# Antibody Fv designs against ferrous iron transport protein A

The target was ferrous iron transport protein A from the Terrabacteria group.

Target sequence (residues cited without a prefix): MTLDQLRQDDHATVVAVDSRGGDRRRLMDLGLLPGTKIRVHMKSPLGDPTAYLVRGSVVALRRSQARHIRIEAHDAQEPT

Starting Fv (heavy chain H: and light chain L:, each numbered sequentially): VH: QVQLQQPGTDLVKPGASVKLSCKASGYTFTDSTLHWVKQRPGQGLEWIGNINAGNGYVNQNEKFKNKATLTVDKSSSTAYMHLSSLTSEDSAVYYCAIGSNGRMYWGQGTTLTVSS VL: DIVMTQSQKFMSTSVGDRVSVTCKASQNVLDMLAWYQQKPGQSPKALIYSADSRVSGVPDRFTGSGSGTDFTLTISDVQSEDLTEYFCEQQLYYPSTFGGGTKLEIK

Predicted structure:
Amino acid sequence: MTLDQLRQDDHATVVAVDSRGGDRRRLMDLGLLPGTKIRVHMKSPLGDPTAYLVRGSVVALRRSQARHIRIEAHDAQEPT
Amino acid sequence: QVQLQQPGTDLVKPGASVKLSCKASGYTFTDSTLHWVKQRPGQGLEWIGNINAGNGYVNQNEKFKNKATLTVDKSSSTAYMHLSSLTSEDSAVYYCAIGSNGRMYWGQGTTLTVSS
Amino acid sequence: DIVMTQSQKFMSTSVGDRVSVTCKASQNVLDMLAWYQQKPGQSPKALIYSADSRVSGVPDRFTGSGSGTDFTLTISDVQSEDLTEYFCEQQLYYPSTFGGGTKLEIK
Repeated sequence: MTLDQLRQDDHATVVAVDSRGGDRRRLMDLGLLPGTKIRVHMKSPLGDPTAYLVRGSVVALRRSQARHIRIEAHDAQEPT
Repeated sequence: QVQLQQPGTDLVKPGASVKLSCKASGYTFTDSTLHWVKQRPGQGLEWIGNINAGNGYVNQNEKFKNKATLTVDKSSSTAYMHLSSLTSEDSAVYYCAIGSNGRMYWGQGTTLTVSS
Repeated sequence: DIVMTQSQKFMSTSVGDRVSVTCKASQNVLDMLAWYQQKPGQSPKALIYSADSRVSGVPDRFTGSGSGTDFTLTISDVQSEDLTEYFCEQQLYYPSTFGGGTKLEIK
């Protein structure tokens, strides 16, 4: 699945960054590297952008950026 | 079509409590997070909190921790805000709002008047 | 709490003009900033999200810009229906907080 599909308060591990060139470099400089743990910090009421907690820092990503980041999701708590 | 229906007015006495309602239609209620906002003349807009209509999880402004209690009734697709120990400072318009499909939808607002 | 400051409470303008409404955050809010319009007796209407992204159905004359702490809503070719009130809101940290508002008035 991709990062834009991650639910509020769920967390995941980054699997890959599918962006190329400068876009890929910018995402990796923000700490979005394979193996990195990431969670949703805050979803905007309009659904875009979403703030993510990455290595102790808050990073805002638009859906157009987040959909290029593949993840393995881990539920934070039981489904309701 | 997404709609949030709120009663237009409510008049209550100081010291009483009130339960404000926000009835949702035109979307899947349990997929949304519903926000409550207070607006007083000259004080602007204040975010009270939100509630996940699916699981009941609440994020609330600490300022309203002992004033407002947020709940939902899934069977009627209705969100509620209970305001306790009312004073004149609680006289305001109260809005409910959601984000859905890249848009934000607001109720019409309930004008609460707290008067002796 | 993050304080959102709209330094101009009132601004005078004319139909057809360009006007810019400013908003300053007390700390970095990234681009988690929205702009709202509110007409008298009506609920707020979202115009801009993500600091610079127009909500669907909002006219092209509304443009958001800025990031971090300094944000601007620019209205080009002002129309008579635009002579109303505008608020910013930061959405990065709880509690979400609003600016005090800027009212556009006819010159």

All structures and outcomes were predicted by computation, and none was measured in an experiment.

## L:S50->R

The first design tried L:S50->R, and predicted binding dropped, so the starting Fv remained the working design. This CDR-L2 serine had rested against P49 and formed a hydrogen bond with R62 involving the backbone. With arginine, the complex could not be modelled reliably. A long, positive side chain may have been hard to accommodate beside R62.

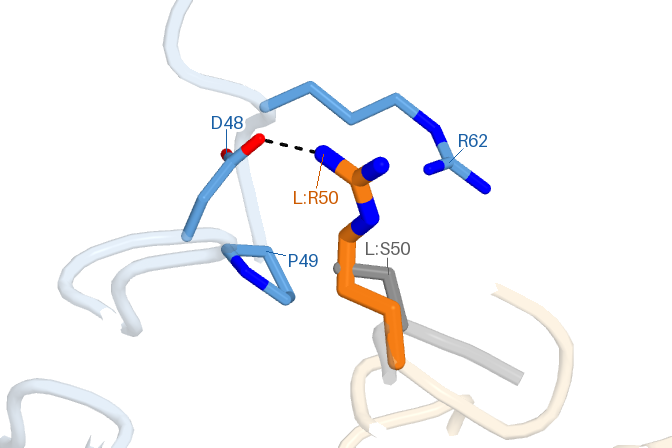
L:S50->R with D48, P49 and R62, showing the old side chain in gray, the new one in orange and target residues in blue. Dashes in these pictures mark polar contacts in a single prediction; the text counts only contacts that most of the models share.

## L:D52->K/L:L92->F

Introducing L:D52->K/L:L92->F brought a decline in predicted binding. L:D52 in CDR-L2 had formed a salt bridge with R62, while L:L92 in CDR-L3 had grazed H41, M42, A51 and V58. No dependable arrangement emerged for the variant. Charge repulsion from lysine and crowding by phenylalanine were both plausible, but their effects could not be separated.

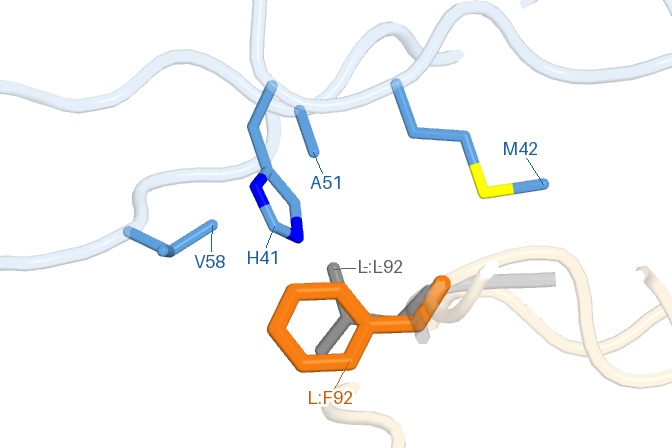
L:L92->F with target residues H41, M42, A51 and V58.

## L:D31->I

The computed affinity of the L:D31->I variant was higher than that of the working design. This CDR-L1 position traded a salt bridge with R62 for packing against P49 and R62, and neighbouring L:M32 gained contact with T50. Since L:D52 already offered R62 a negative charge, covering the proline ring and the arginine's hydrocarbon stem may have been worth more than another acid. The replacement was kept.

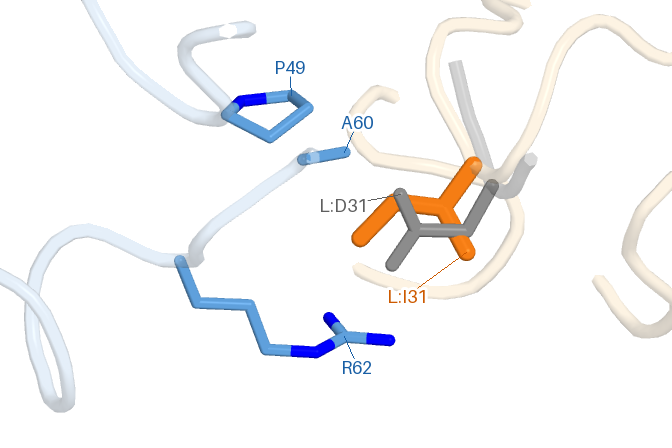
L:D31->I with target residues P49, A60 and R62.

## L:Y93->E

Between the working design and the L:Y93->E variant, the better predicted binder was the variant. The CDR-L3 tyrosine had leaned on H41, whereas glutamate formed a hydrogen bond with it. Elsewhere, H:Y57 came into contact with D9. Histidine can donate a hydrogen bond to a carboxylate, which probably suited this site better than aromatic packing. The glutamate was carried forward.

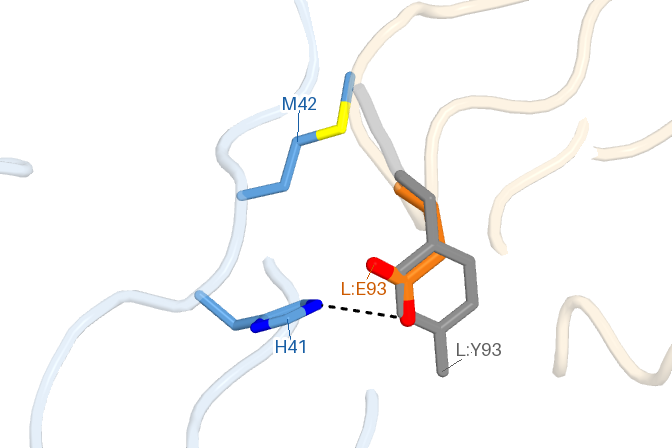
L:Y93->E with target residues H41 and M42.

## L:L92->Y

After L:L92->Y, the Fv was expected to bind much more loosely. In the working design, this leucine had a backbone hydrogen bond with H41. The tyrosine variant could not be placed on the target with any certainty, so a poor fit for the large, rigid ring was only an inference.

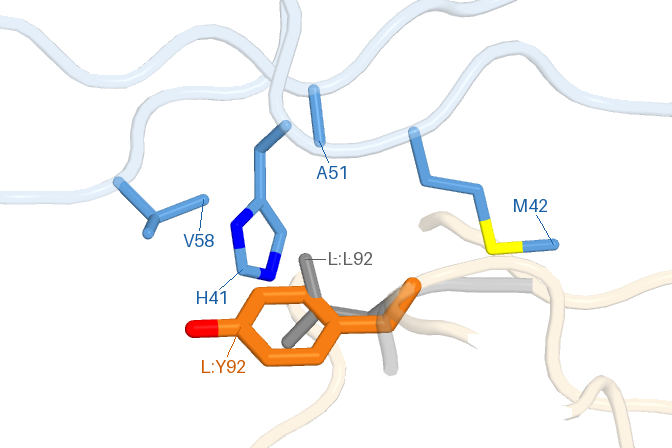
L:L92->Y with target residues H41, M42, A51 and V58.

## L:S96->F

When L:S96->F was tried, modelled binding rose. The small CDR-L3 serine had scarcely reached M42, but phenylalanine lay against both M42 and P45. In CDR-H3, H:G102 gained a backbone-to-backbone hydrogen bond with L46 and H:M104 gained packing on the same residue, although H:Y57 left D9. The ring appeared to fill unused space over a nonpolar patch, and this variant became the working design.

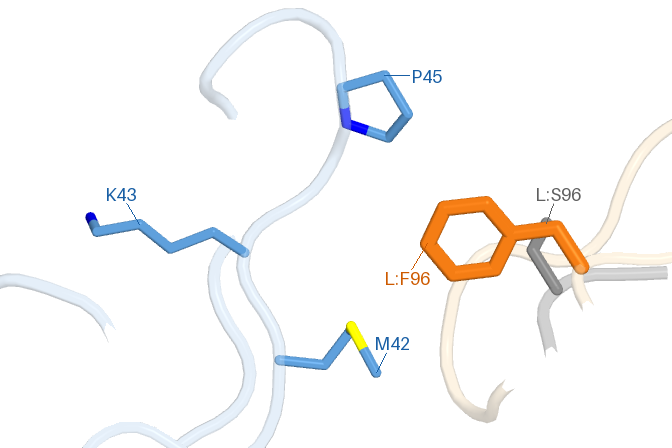
L:S96->F with target residues M42, K43 and P45.

## H:G99->I/H:N101->W

Introducing H:G99->I/H:N101->W produced a steep decline in predicted binding. Both CDR-H3 residues had made only light contact, H:G99 with P45 and L46, and H:N101 with L46. The variant yielded no trustworthy complex. Added bulk so close to this target loop was a likely cause, though neither replacement was isolated.

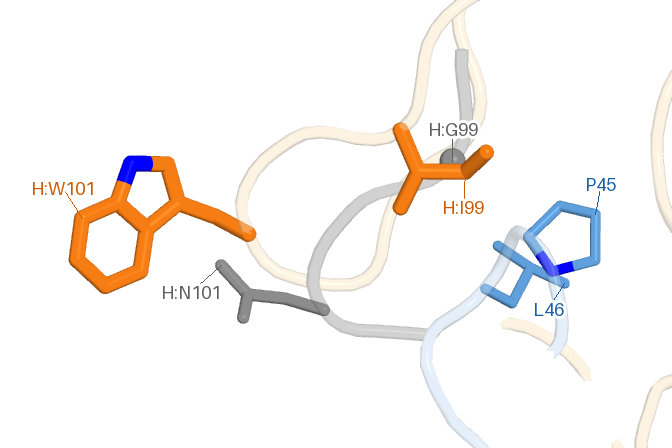
H:G99->I/H:N101->W with target residues P45 and L46.

## L:M32->F/L:E93->G

The predicted affinity of the L:M32->F/L:E93->G variant was far lower than that of the working design. In CDR-L1, phenylalanine retained the methionine's contacts with P49, T50, A51 and A60 but lost M42. Glycine in CDR-L3 gave up the hydrogen bond to H41 and merely brushed M42, while L:L30 lost its packing against V58. The cost could have come from the less adaptable ring, the missing carboxylate or both.

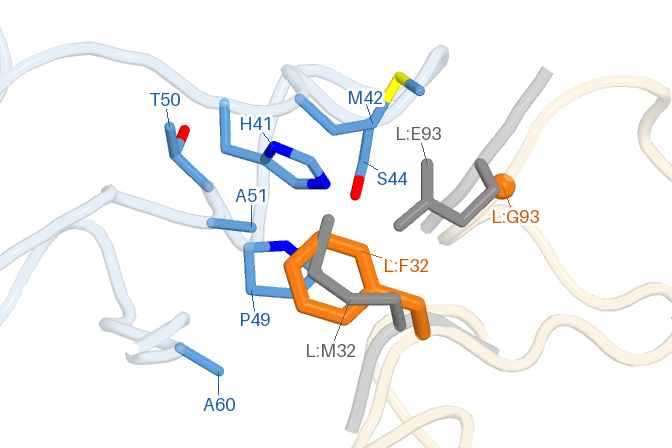
L:M32->F/L:E93->G with target residues including H41, M42, P49 and A60.

## H:G99->L

Of the working design and the H:G99->L variant, the working design was by far the better predicted binder. Glycine had skimmed P45 and L46, and with leucine no credible binding geometry was found. As a lone replacement, this suggested that glycine's faint contacts did not mean there was room for a large side chain.

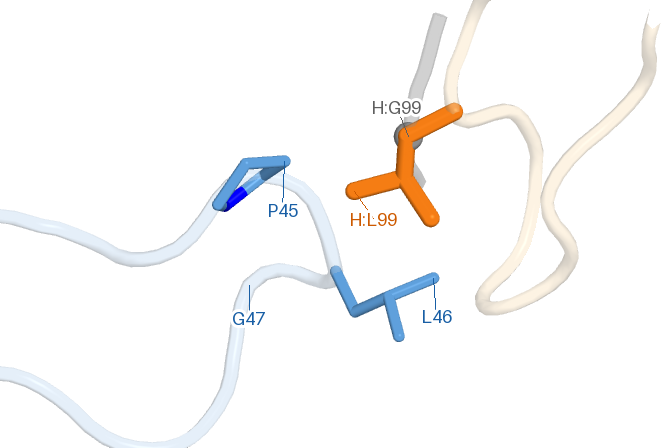
H:G99->L with target residues P45, L46 and G47.

## L:L92->V

After L:L92->V, the Fv was predicted to bind more loosely. Leucine had lightly touched H41, M42, A51 and V58. Valine made a backbone hydrogen bond with H41, but neighbouring L:E93 lost its own bond to that histidine. The shorter, beta-branched residue may have altered how CDR-L3 presented the glutamate.

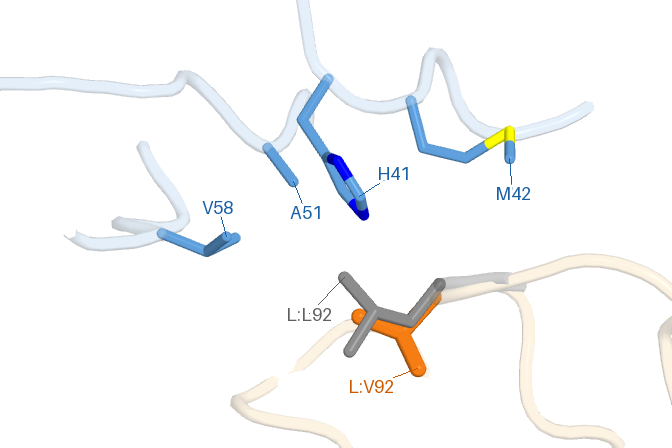
L:L92->V with target residues H41, M42, A51 and V58.

## L:S50->R in the updated working design

L:S50->R was tried again, now alongside L:I31, L:E93 and L:F96, and modelled binding dropped sharply. Serine had sat against P49, and the arginine variant again lacked a reliable placement. The intervening replacements had apparently done nothing to make this site accept a bulky, charged residue.

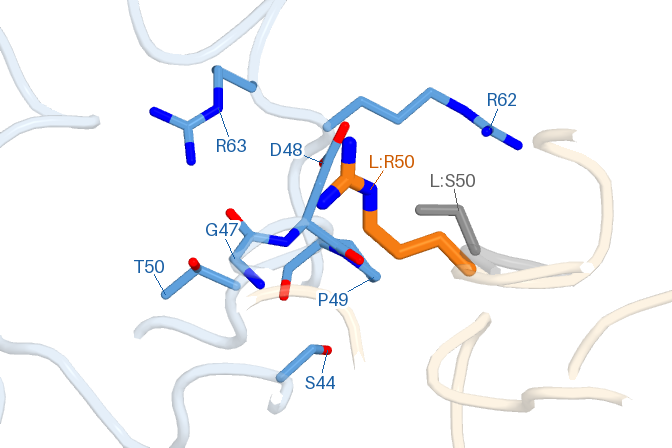
The L:S50->R variant laid onto the earlier design's pose, with target residues including D48, P49, R62 and R63.

## L:Q91->Y

Introducing L:Q91->Y led to a decline in computed binding. The CDR-L3 glutamine had contacted P45, and tyrosine spread across S44, P45 and P49, while L:M32 lost contact with A60. The ring may have won its wider footprint by disturbing packing nearby, leaving a poorer fit overall.

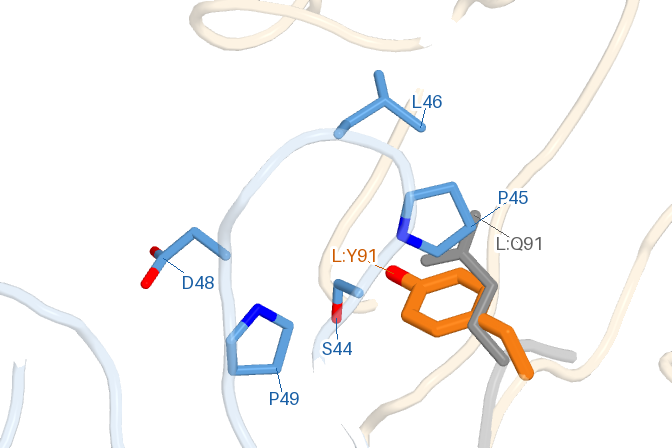
L:Q91->Y with target residues including S44, P45 and P49.

## H:G99->T

The modelled affinity of the H:G99->T variant was lower than that of the working design. Where glycine had hardly met P45 and L46, threonine pressed against both and hydrogen-bonded to the backbone of P45. However, H:G102 lost its backbone bond with L46, and H:M104 lost its packing against P45 and L46. Even a modest side chain seemed to push the rest of CDR-H3 out of position.

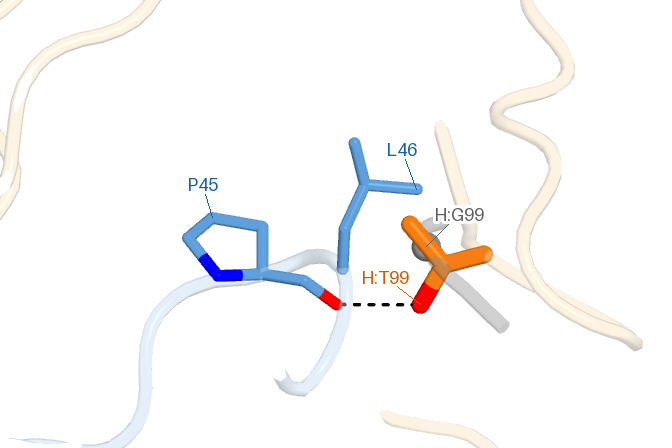
H:G99->T with target residues P45 and L46.

## H:N101->K/L:Y94->L

Between the working design and the H:N101->K/L:Y94->L variant, the variant was the better predicted binder. H:N101 had only grazed L46, whereas H:K101 formed a backbone-to-backbone hydrogen bond with it. In CDR-L3, leucine preserved the tyrosine's contact with M42. Elsewhere, H:M104 lost contact with P45.

The new bond did not use lysine's charge, so it may have reflected a better seating of CDR-H3. Neither replacement could be credited alone, and both were carried forward.

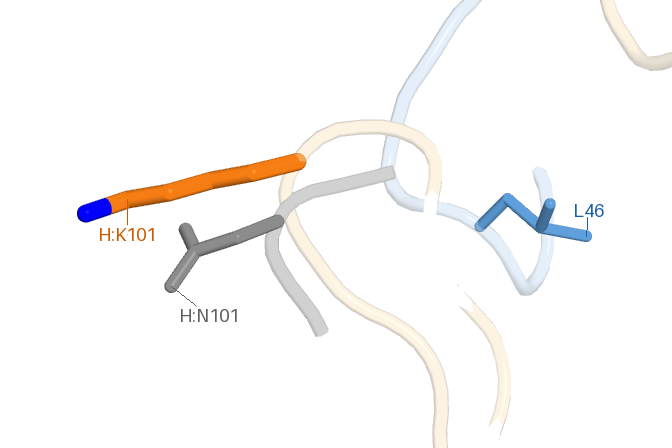
H:N101->K with target residue L46.

## H:G102->F/L:L92->I

After H:G102->F/L:L92->I, the Fv was expected to bind far more loosely. Glycine had bonded to the backbone of L46, and leucine had brushed H41, M42, A51 and V58, but neither new residue held a consistent target contact. The Fv shifted, losing the H:K101 bond with L46, the L:S50 bond with R62 and the L:Q91 contact with S44. Either replacement could have started this rearrangement.

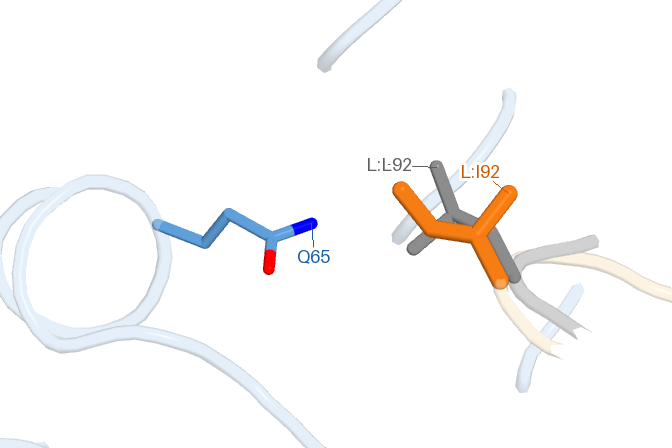
L:L92->I with target residue Q65, the old binder laid onto the new pose.

## H:G99->D

With H:G99->D, predicted binding fell steeply. Aspartate lay against P45, in place of glycine's faint contacts with P45 and L46, but both H:K101 and H:G102 lost their backbone bonds with L46. As with threonine, a side chain here appeared to unseat the loop, and placing a charge against a nonpolar surface may have added to the cost.

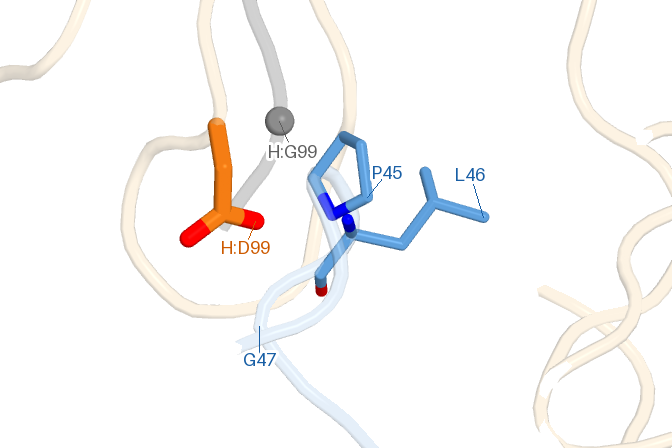
H:G99->D with target residues P45, L46 and G47.

## H:S100->Y/H:M104->G

Introducing H:S100->Y/H:M104->G gave a decline in modelled binding. In CDR-H3, serine had skimmed P45 and L46, while tyrosine found no lasting contact. Glycine reduced the methionine's packing against L46 to a slight touch. The H:K101 bond with L46 and the L:Q91 contact with S44 also disappeared. Lost hydrophobic cover was a plausible cause, though the tyrosine may have contributed.

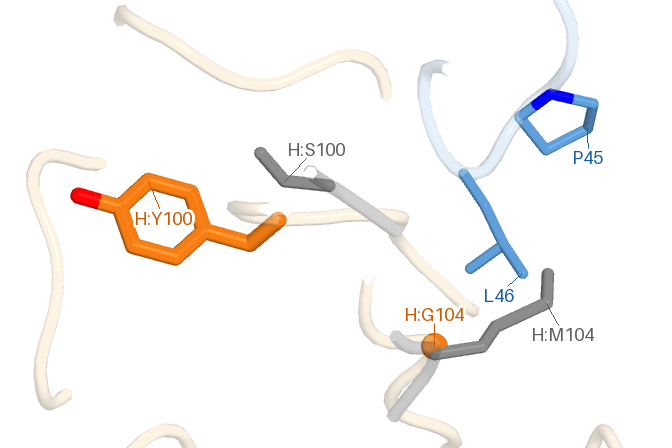
H:S100->Y/H:M104->G with target residues P45 and L46.

## H:G102->Q/L:S50->E

The computed affinity of the H:G102->Q/L:S50->E variant was far below that of the working design. H:G102 had bonded to the backbone of L46, and L:S50 had contacted P49 and made a backbone hydrogen bond with R62. The variant's placement was too uncertain for contacts to explain the result. Glutamine may have distorted CDR-H3, or glutamate may have been too large for the serine's site despite its potential attraction to R62.

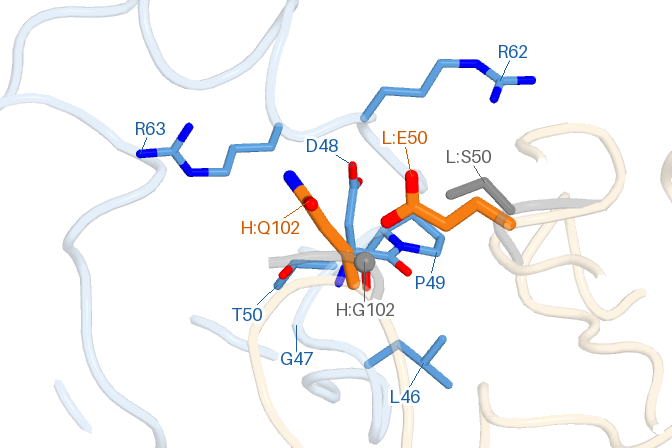
The H:G102->Q/L:S50->E variant laid onto the earlier design's pose, with target residues including L46, D48, P49 and R62.

## The resulting design and what the target favored

The best design carried H:N101->K/L:D31->I/L:Y93->E/L:Y94->L/L:S96->F. It was predicted to bind far better than the starting Fv, and its interface was modelled with confidence.

Final sequence: VH: QVQLQQPGTDLVKPGASVKLSCKASGYTFTDSTLHWVKQRPGQGLEWIGNINAGNGYVNQNEKFKNKATLTVDKSSSTAYMHLSSLTSEDSAVYYCAIGSKGRMYWGQGTTLTVSS VL: DIVMTQSQKFMSTSVGDRVSVTCKASQNVLIMLAWYQQKPGQSPKALIYSADSRVSGVPDRFTGSGSGTDFTLTISDVQSEDLTEYFCEQQLELPFTFGGGTKLEIK

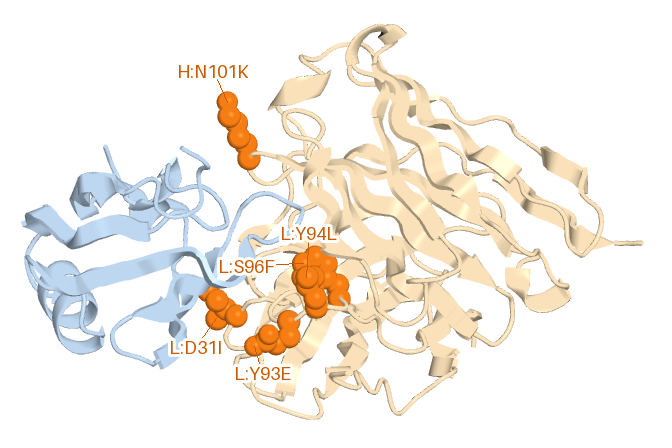
The whole final complex, with the target in pale blue, the binder in pale orange and side chains that differ from the start as orange spheres.

The predictions favored nonpolar cover from the light chain. L:L30 lay along the strand at V58, V59 and A60, L:I31 covered P49 and R62, and L:M32 reached S44, P49, T50, A51 and A60. L:L94 and aromatic L:F96 met M42, with L:F96, L:Q91 and H:H35 gathered at P45. L46 was covered by H:M104 and by framework residue L:Y49, which also touched D48.

The favored polar contacts were specific. H41 took a hydrogen bond from the pairing with L:E93, while R62 was held by acidic L:D52 and the small serines L:S50 and L:S53. CDR-H3 engaged L46 through the backbones of H:K101 and H:G102, so loop shape probably mattered there as much as side-chain chemistry.

The predictions argued for keeping glycine at H:99 and leucine at L:92, where every design with a replacement fared worse despite the sparse original contacts. They also disfavored arginine at L:50 and tyrosine at L:91. The case for keeping H:G102, H:M104, L:M32 and L:D52 was less certain, resting on paired replacements. Overall, they favored covering the nonpolar surface at M42, P45 and P49 without displacing the neighbours that already held the target.